User: What surface of the DUF427 domain-containing protein does this nanobody cover?

Target: MPKAIWNGAVLAESDRTVVVENNHYFPADTINKEYFTDSNTHTTCPWKGVASYYSIEVDGQINKDAAWYYPSTKEKAKNIEGYVAFWKGVKVEA

Starting nanobody: DVQLVESGGGLVQPGGSLRLSCAASESIAGFARMAWYRQGPGEQRELVAVITDSGSTKYADSVKGRFTISRDNAKNMVYLLMSNLRPEDTAVYYCNRGIESPWGQGTQVTVSS

Predicted complex (target, then binder):
């Protein structure tokens, strides 16, 4: 079962991830949102749409913009709309 | 920029209760979470309680069973109901989204006989 971990905290765990471009996208209802803080960072993917970001706060430490999601995808990425993926040292165990 | 104003602190005896309020300058409904932090004399600021946008809560072990976080999205308010207060709860209390967001002035809670 895929699991995302940072600084000793399980940020998400699900057997319903979708893998796109070698990233596990976790359903929004499977993230442990107590660790997530909002971010003003946005980036644009030509075929997925505009990504929004969360930062991760664990034990007083922050991993800025360590999670991203597409709140409104373009058509070819509808299967990951609202799903959350991780980078910047977040370990994803499959 | 959301501005947050904490209030409701004061001097209270051990075993007493207070309700802290946090007024937000804009809608908090879209925030992933809101939280209360505190900083005691000579200490680092620590996370006390979290409430997510779905209403799930988490508490520091030192306050479990005594403190309750809640939110009222219609009023843009976050609350911390504190009961059975102890001297070690003495601190300036802050509400915030996370440690990277600007801090308000906080509200002082002093628990002393």
């Amino acid at each position: 079962m895929p699991k995302a971990i940072w600084n000793g905290a399980v940020l998400a765990e699900s057997d319903r991830t979708v893998v796109v471009e070698n990233n596990h996208y976790f359903p929004a209802d499977t993230i442990n949102k107590e660790y997530f803080t909002d971010s003003n960072t946005h980036t644009t993917c030509p075929w997925k749409g505009v990504a929004s970001y969360y930062s991760i706060e664990v034990d007083g430490q922050i991993n800025k913009d360590a999670a991203w999601y597409y709140p409104s995808t373009k058509e070819k990425a509808k299967n990951i709309e609202g799903y959350v993926a991780f980078w910047k040292g977040v370990k994803v165990e499959a | 920029d959301v501005q947050l104003v904490e209030s409701g602190g004061g001097l209270v005896q051990p075993g007493g209760s207070l309700r802290l309020s946090c007024a937000a300058s804009e809608s908090i409904a879209g925030f992933a979470r809101m939280a209360w932090y505190r900083q005691g004399p000579g200490e680092q600021r620590e996370l006390v309680a979290v409430i997510t946008d779905s209403g799930s809560t988490k508490y520091a072990d030192s306050v479990k069973g005594r403190f309750t976080i809640s939110r009222d999205n219609a009023k843009n308010m976050v609350y911390l109901l504190m009961s059975n207060l102890r001297p070690e709860d003495t601190a300036v209390y802050y509400c915030n989204r996370g440690i990277e967001s600007p801090w308000g002035q906080g509200t002082q809670v002093t628990v002393s006989s």

Advisor: It covers a charged patch running from the target's helical Lys33 and Glu34 across strands bearing Asp38, Tyr54, Glu57 and Ile62. All structures and effects on binding here are judgments from computational prediction, not measurements. Numbering is sequential along each chain, not by an antibody scheme. Each design modifies the best so far, called the template.

User: What does G30F/D53E/R97S do?

Advisor: Predicted binding is greatly reduced. In the template, Asp53 and Arg97 form salt bridges with target Lys33 and Asp38, while Gly30 grazes Asp38. Disturbing those bridges may hurt, but the design has no reliable pose to confirm it.

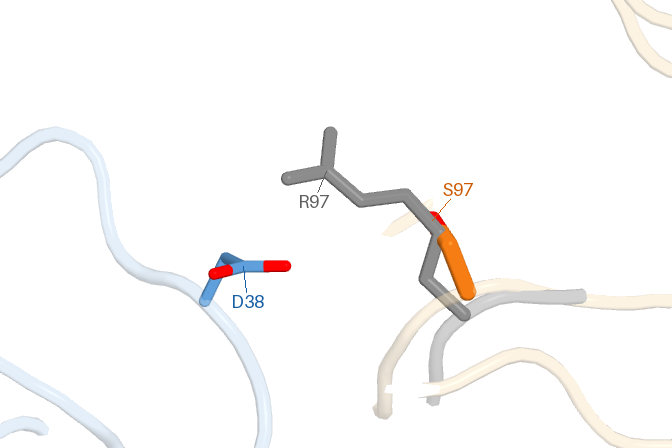
R97S near target Asp38, overlaid on the template's pose, with the old side chain gray, the new orange and the target blue. The close-ups each come from a single predicted structure, whose polar contacts are dashed; a bond that most other predictions lack is treated as absent in the text.

User: And A32I, in CDR1?

Advisor: It outperforms the start in silico and becomes the template. Isoleucine keeps alanine's backbone hydrogen bond to target Asp38 and contact with Tyr54, adding packing against Lys33, Phe36, Thr37 and Asp38. The larger hydrophobic side chain probably fills space that alanine leaves empty.

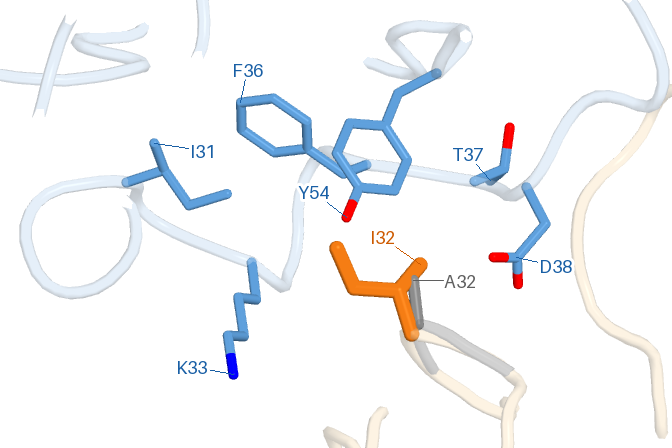
A32I among target Ile31, Lys33, Phe36, Thr37, Asp38 and Tyr54.

User: What about T52H, in CDR2?

Advisor: It underperforms badly in silico. Threonine rests against target Lys33, whereas the histidine design cannot be placed with confidence. The ring may be too bulky here.

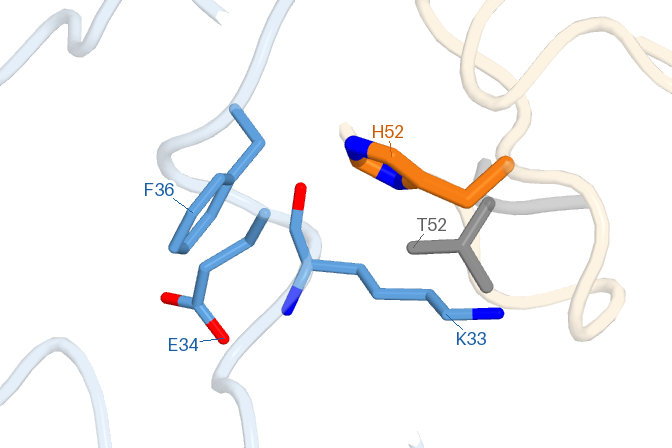
T52H beside target Lys33, Glu34 and Phe36.

User: And G98S, in CDR3?

Advisor: Predicted binding is essentially unchanged, so glycine stays. It only brushes target Thr37 and Glu57; serine settles against Thr37, apparently fitting without adding much.

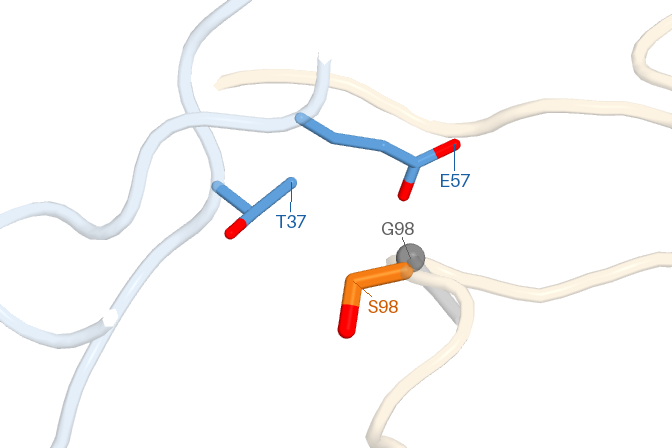
G98S with target Thr37 and Glu57.

User: How does T52Q/D53F/G98P fare?

Advisor: Predicted binding is reduced. Gln52 loses threonine's contact with target Lys33, Phe53 touches that lysine without aspartate's salt bridge, and Pro98 makes no lasting contact. The nanobody shifts, its Arg33 giving up target Glu34, Thr37 and Glu57. New backbone hydrogen bonds to target Asp38 and Tyr54 apparently cannot compensate.

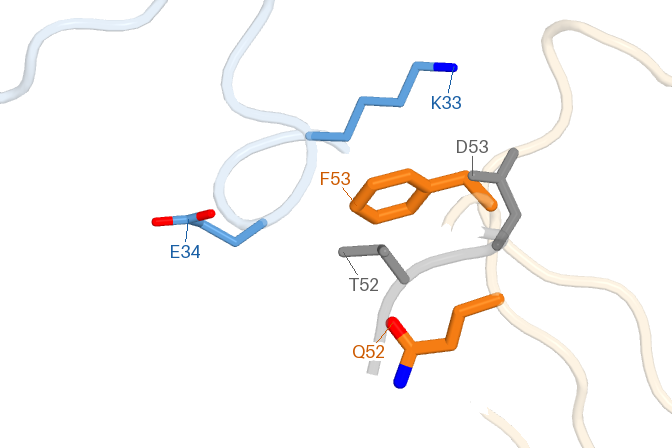
D53F and T52Q near target Lys33 and Glu34.

User: What happens with G30S/I32A/E100D?

Advisor: It falls far below the template in silico. Ser30, like glycine, hardly reaches target Asp38. Ala32 sheds most of isoleucine's packing, and the shorter Asp100 keeps the salt bridge to target Lys64 but loses a hydrogen bond to Ser55. Undoing A32I probably contributes.

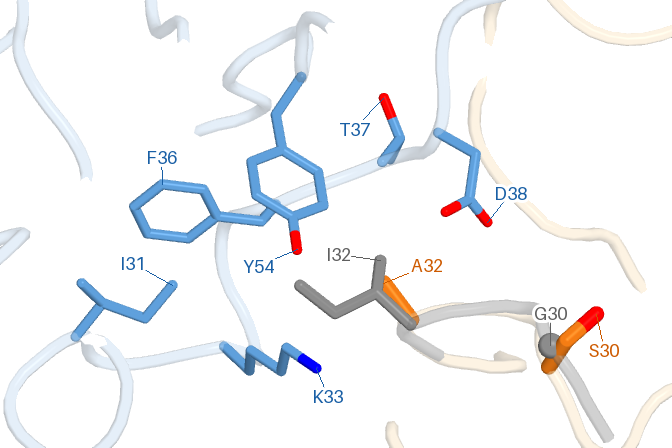
I32A and G30S, with target residues including Phe36, Asp38 and Tyr54.

User: And G30N?

Advisor: It is about level with the template in silico and is not kept. Both glycine and asparagine merely graze target Asp38, suggesting a peripheral position.

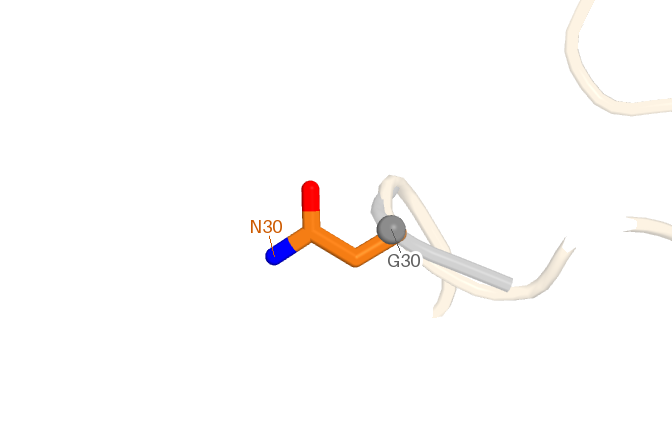
G30N, with no target residue close enough to draw.

User: What does D53N/S54R/R97A do?

Advisor: Predicted binding drops sharply, and no dependable pose emerges. Asn53 removes the charge paired with target Lys33, and Arg54 adds a positive charge nearby, plausibly repelling it. Arg97 only skims target Thr37 and Asp38 in this template, though its loss could also matter.

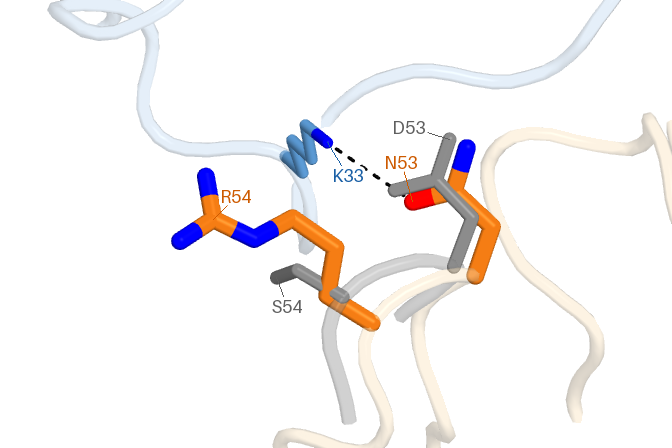
D53N and S54R beside target Lys33.

User: How about I32V?

Advisor: Predicted binding holds steady, and isoleucine stays. Valine touches the same target residues and keeps the backbone bond to Asp38, so a slightly smaller branched side chain seems sufficient.

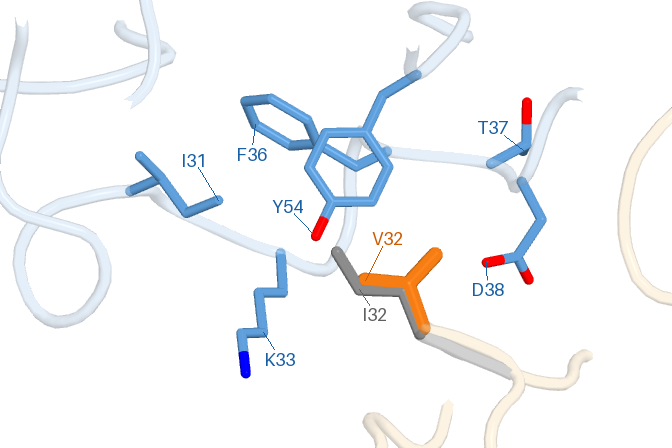
I32V among target Ile31, Lys33, Phe36, Thr37, Asp38 and Tyr54.

User: And the nanobody's R33S?

Advisor: This design underperforms in silico. Arginine forms a salt bridge with target Glu57, hydrogen-bonds to the Glu34 backbone and lies along Glu34, Phe36 and Thr37. Serine offers only a hydrogen bond to the Phe36 backbone, so both reach and charge are probably missed.

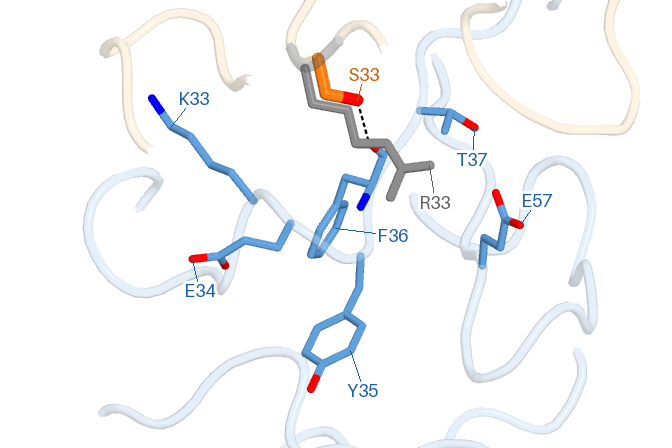
R33S with target Lys33 through Thr37, and Glu57.

User: What about G98E?

Advisor: Predicted binding is much reduced, with no trustworthy placement. Glycine sits near target Thr37 and Glu57, where glutamate may bring both crowding and charge repulsion.

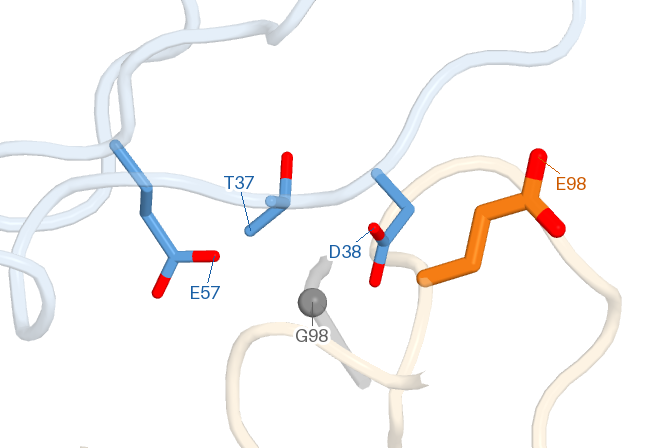
G98E overlaid on the template's pose, near target Thr37, Asp38 and Glu57.

User: How does R97Q/I99Y/E100Q compare?

Advisor: It roughly ties in silico, so the template stands. Gln97 gains a hydrogen bond to the target's Asp38 backbone. Tyr99 keeps the backbone bond to target Glu57 and contact with Ile62, but loses packing against Glu57. Gln100 gives up target Ser55 and Lys64. Gains and losses may cancel.

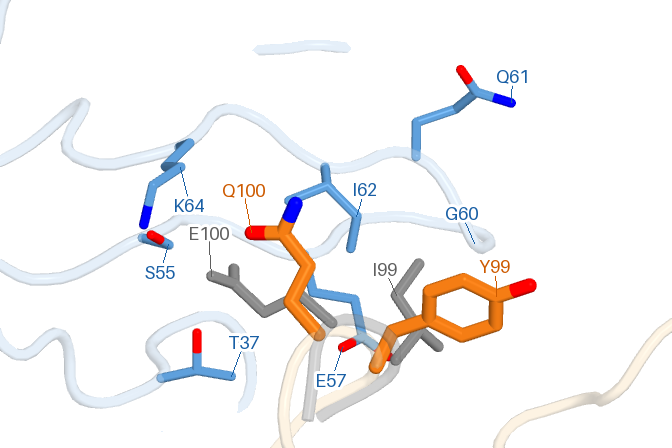
I99Y and E100Q, with target residues including Ser55, Glu57, Ile62 and Lys64.

User: And R33E/T52R/I99Y?

Advisor: It underperforms severely in silico, leaving the pose uncertain. Glu33 reverses the charge that pairs with target Glu57, while Arg52 puts a positive charge where threonine meets target Lys33. Both could repel; Tyr99, tolerated in the previous design, is less suspect.

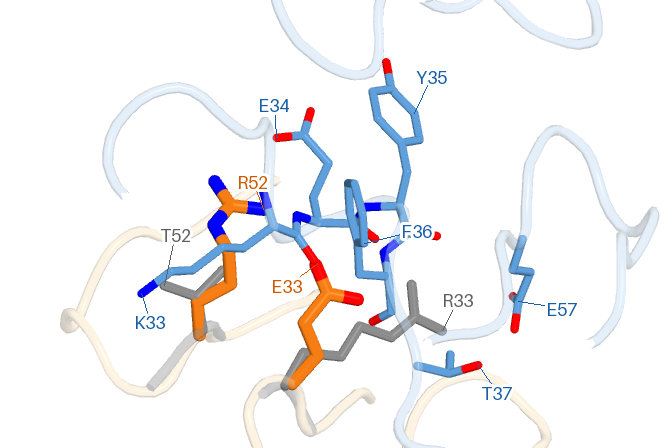
R33E and T52R overlaid on the template's pose, near target Lys33 through Thr37, and Glu57.

User: What comes of T52N/D53H/G98A?

Advisor: Predicted binding falls steeply. Thr52 and Asp53 both contact target Lys33 in the template, so replacing them may loosen CDR2's hold on the helix. Without a credible pose, that remains conjecture, and Ala98's share is unknown.

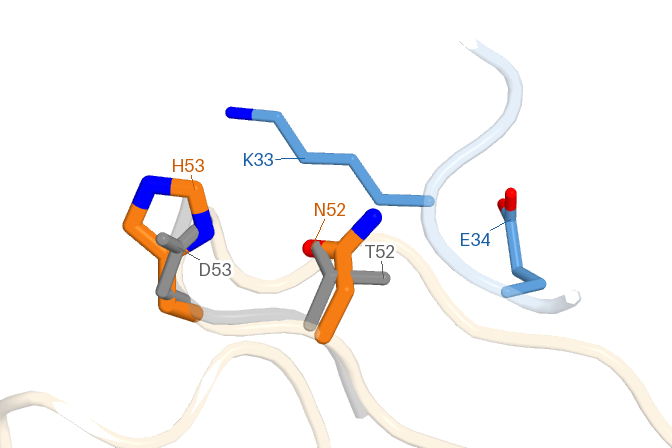
T52N and D53H beside target Lys33 and Glu34.

User: And I32A/D53S/I99L?

Advisor: It trails the template by a wide margin in silico and cannot be placed reliably. It removes Ile32's bulk and the charge facing target Lys33, and reshapes the side chain against target Glu57 and Ile62. Alanine's earlier results make it a likely contributor.

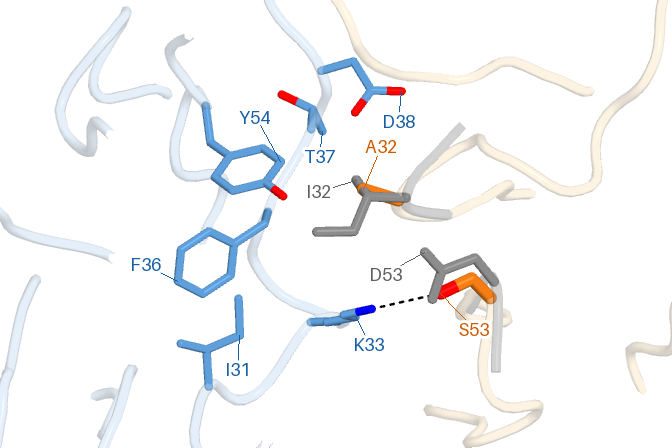
I32A and D53S, with target residues including Lys33, Phe36 and Tyr54.

User: What about I32Y/D53E/S54Q?

Advisor: Predicted binding is heavily reduced, with no convincing pose. Tyrosine may overfill isoleucine's niche by target Phe36 and Tyr54, or the longer Glu53 and Gln54 may fit poorly around target Lys33. These effects cannot be separated.

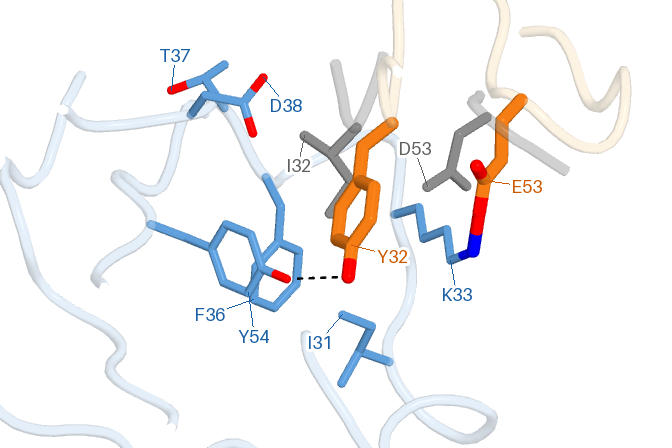
I32Y and D53E, with target residues including Lys33, Phe36 and Tyr54.

User: How does D53S/S54D/I99L fare?

Advisor: Predicted binding is improved, making this the template. Ser53 trades the salt bridge to target Lys33 for a hydrogen bond. Asp54, like the serine it replaces, scarcely touches that lysine, but may preserve a helpful negative charge nearby. Leu99 retains isoleucine's contacts and adds target Gly60, while Thr52 gains target Glu34. No substitution earns the credit alone.

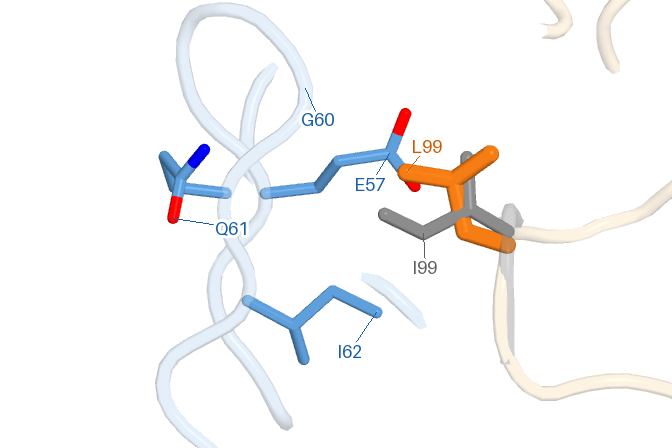
I99L with target Glu57, Gly60, Gln61 and Ile62.

User: And F31L/K58Y/L99S?

Advisor: Predicted binding is about the same, so the template stays. Leu31 sits more closely against target Asp38, and Tyr58 touches target Glu34 as lysine does. Ser99 loses packing against target Glu57 and Gly60 but adds a hydrogen bond to Glu57, while Glu100 regains one to target Ser55, perhaps offsetting the loss.

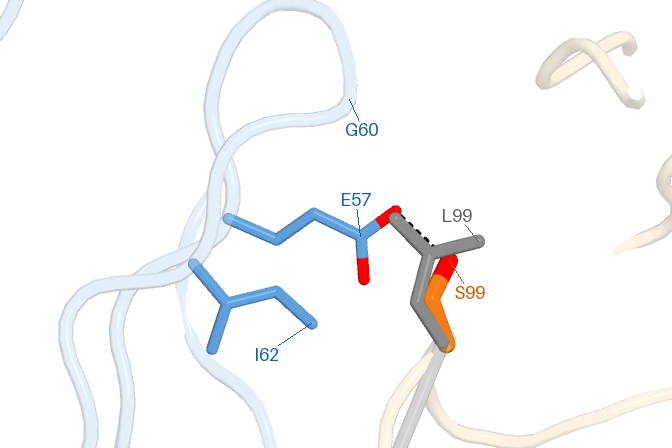
L99S with target Glu57, Gly60 and Ile62.

User: Which design is best overall?

Advisor: The one carrying A32I/D53S/S54D/I99L. It far outperforms the start in silico, though its interface is predicted with only moderate confidence.

Final nanobody: DVQLVESGGGLVQPGGSLRLSCAASESIAGFIRMAWYRQGPGEQRELVAVITSDGSTKYADSVKGRFTISRDNAKNMVYLLMSNLRPEDTAVYYCNRGLESPWGQGTQVTVSS

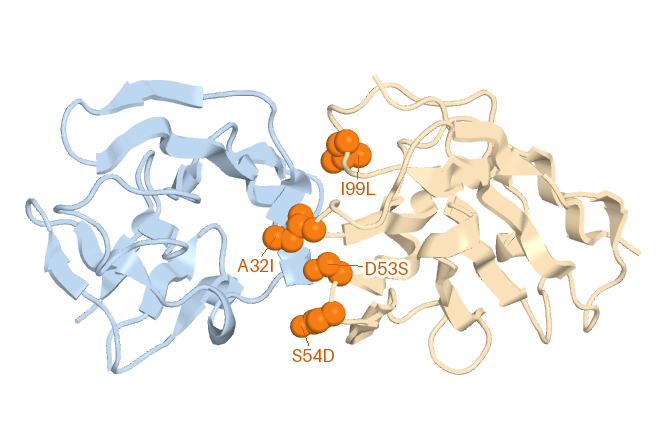
The final complex, with the target pale blue, the nanobody pale orange and side chains differing from the start as orange spheres.

User: What does this target want from a binder?

Advisor: In CDR1, the predictions favor isoleucine or valine at position 32, nestled against target Phe36 and Tyr54 with a backbone bond to Asp38. They also favor arginine at 33, reaching target Glu57, which the nanobody's framework Tyr37 hydrogen-bonds as well.

In CDR2, they favor threonine at 52 and small polar residues at 53 and 54, one of them acidic, beside target Lys33. In CDR3, position 98 does best small, and 99 supplies a backbone bond to target Glu57 and packing against Ile62. Leucine fills that role in the best design, but other side chains are tolerated in combination.

The predictions argue against alanine at 32, serine at 33, histidine at 52 and glutamate at 98. Less certainly, since the evidence comes from combined substitutions, they also disfavor an aromatic ring at 32 and added positive charge near target Lys33.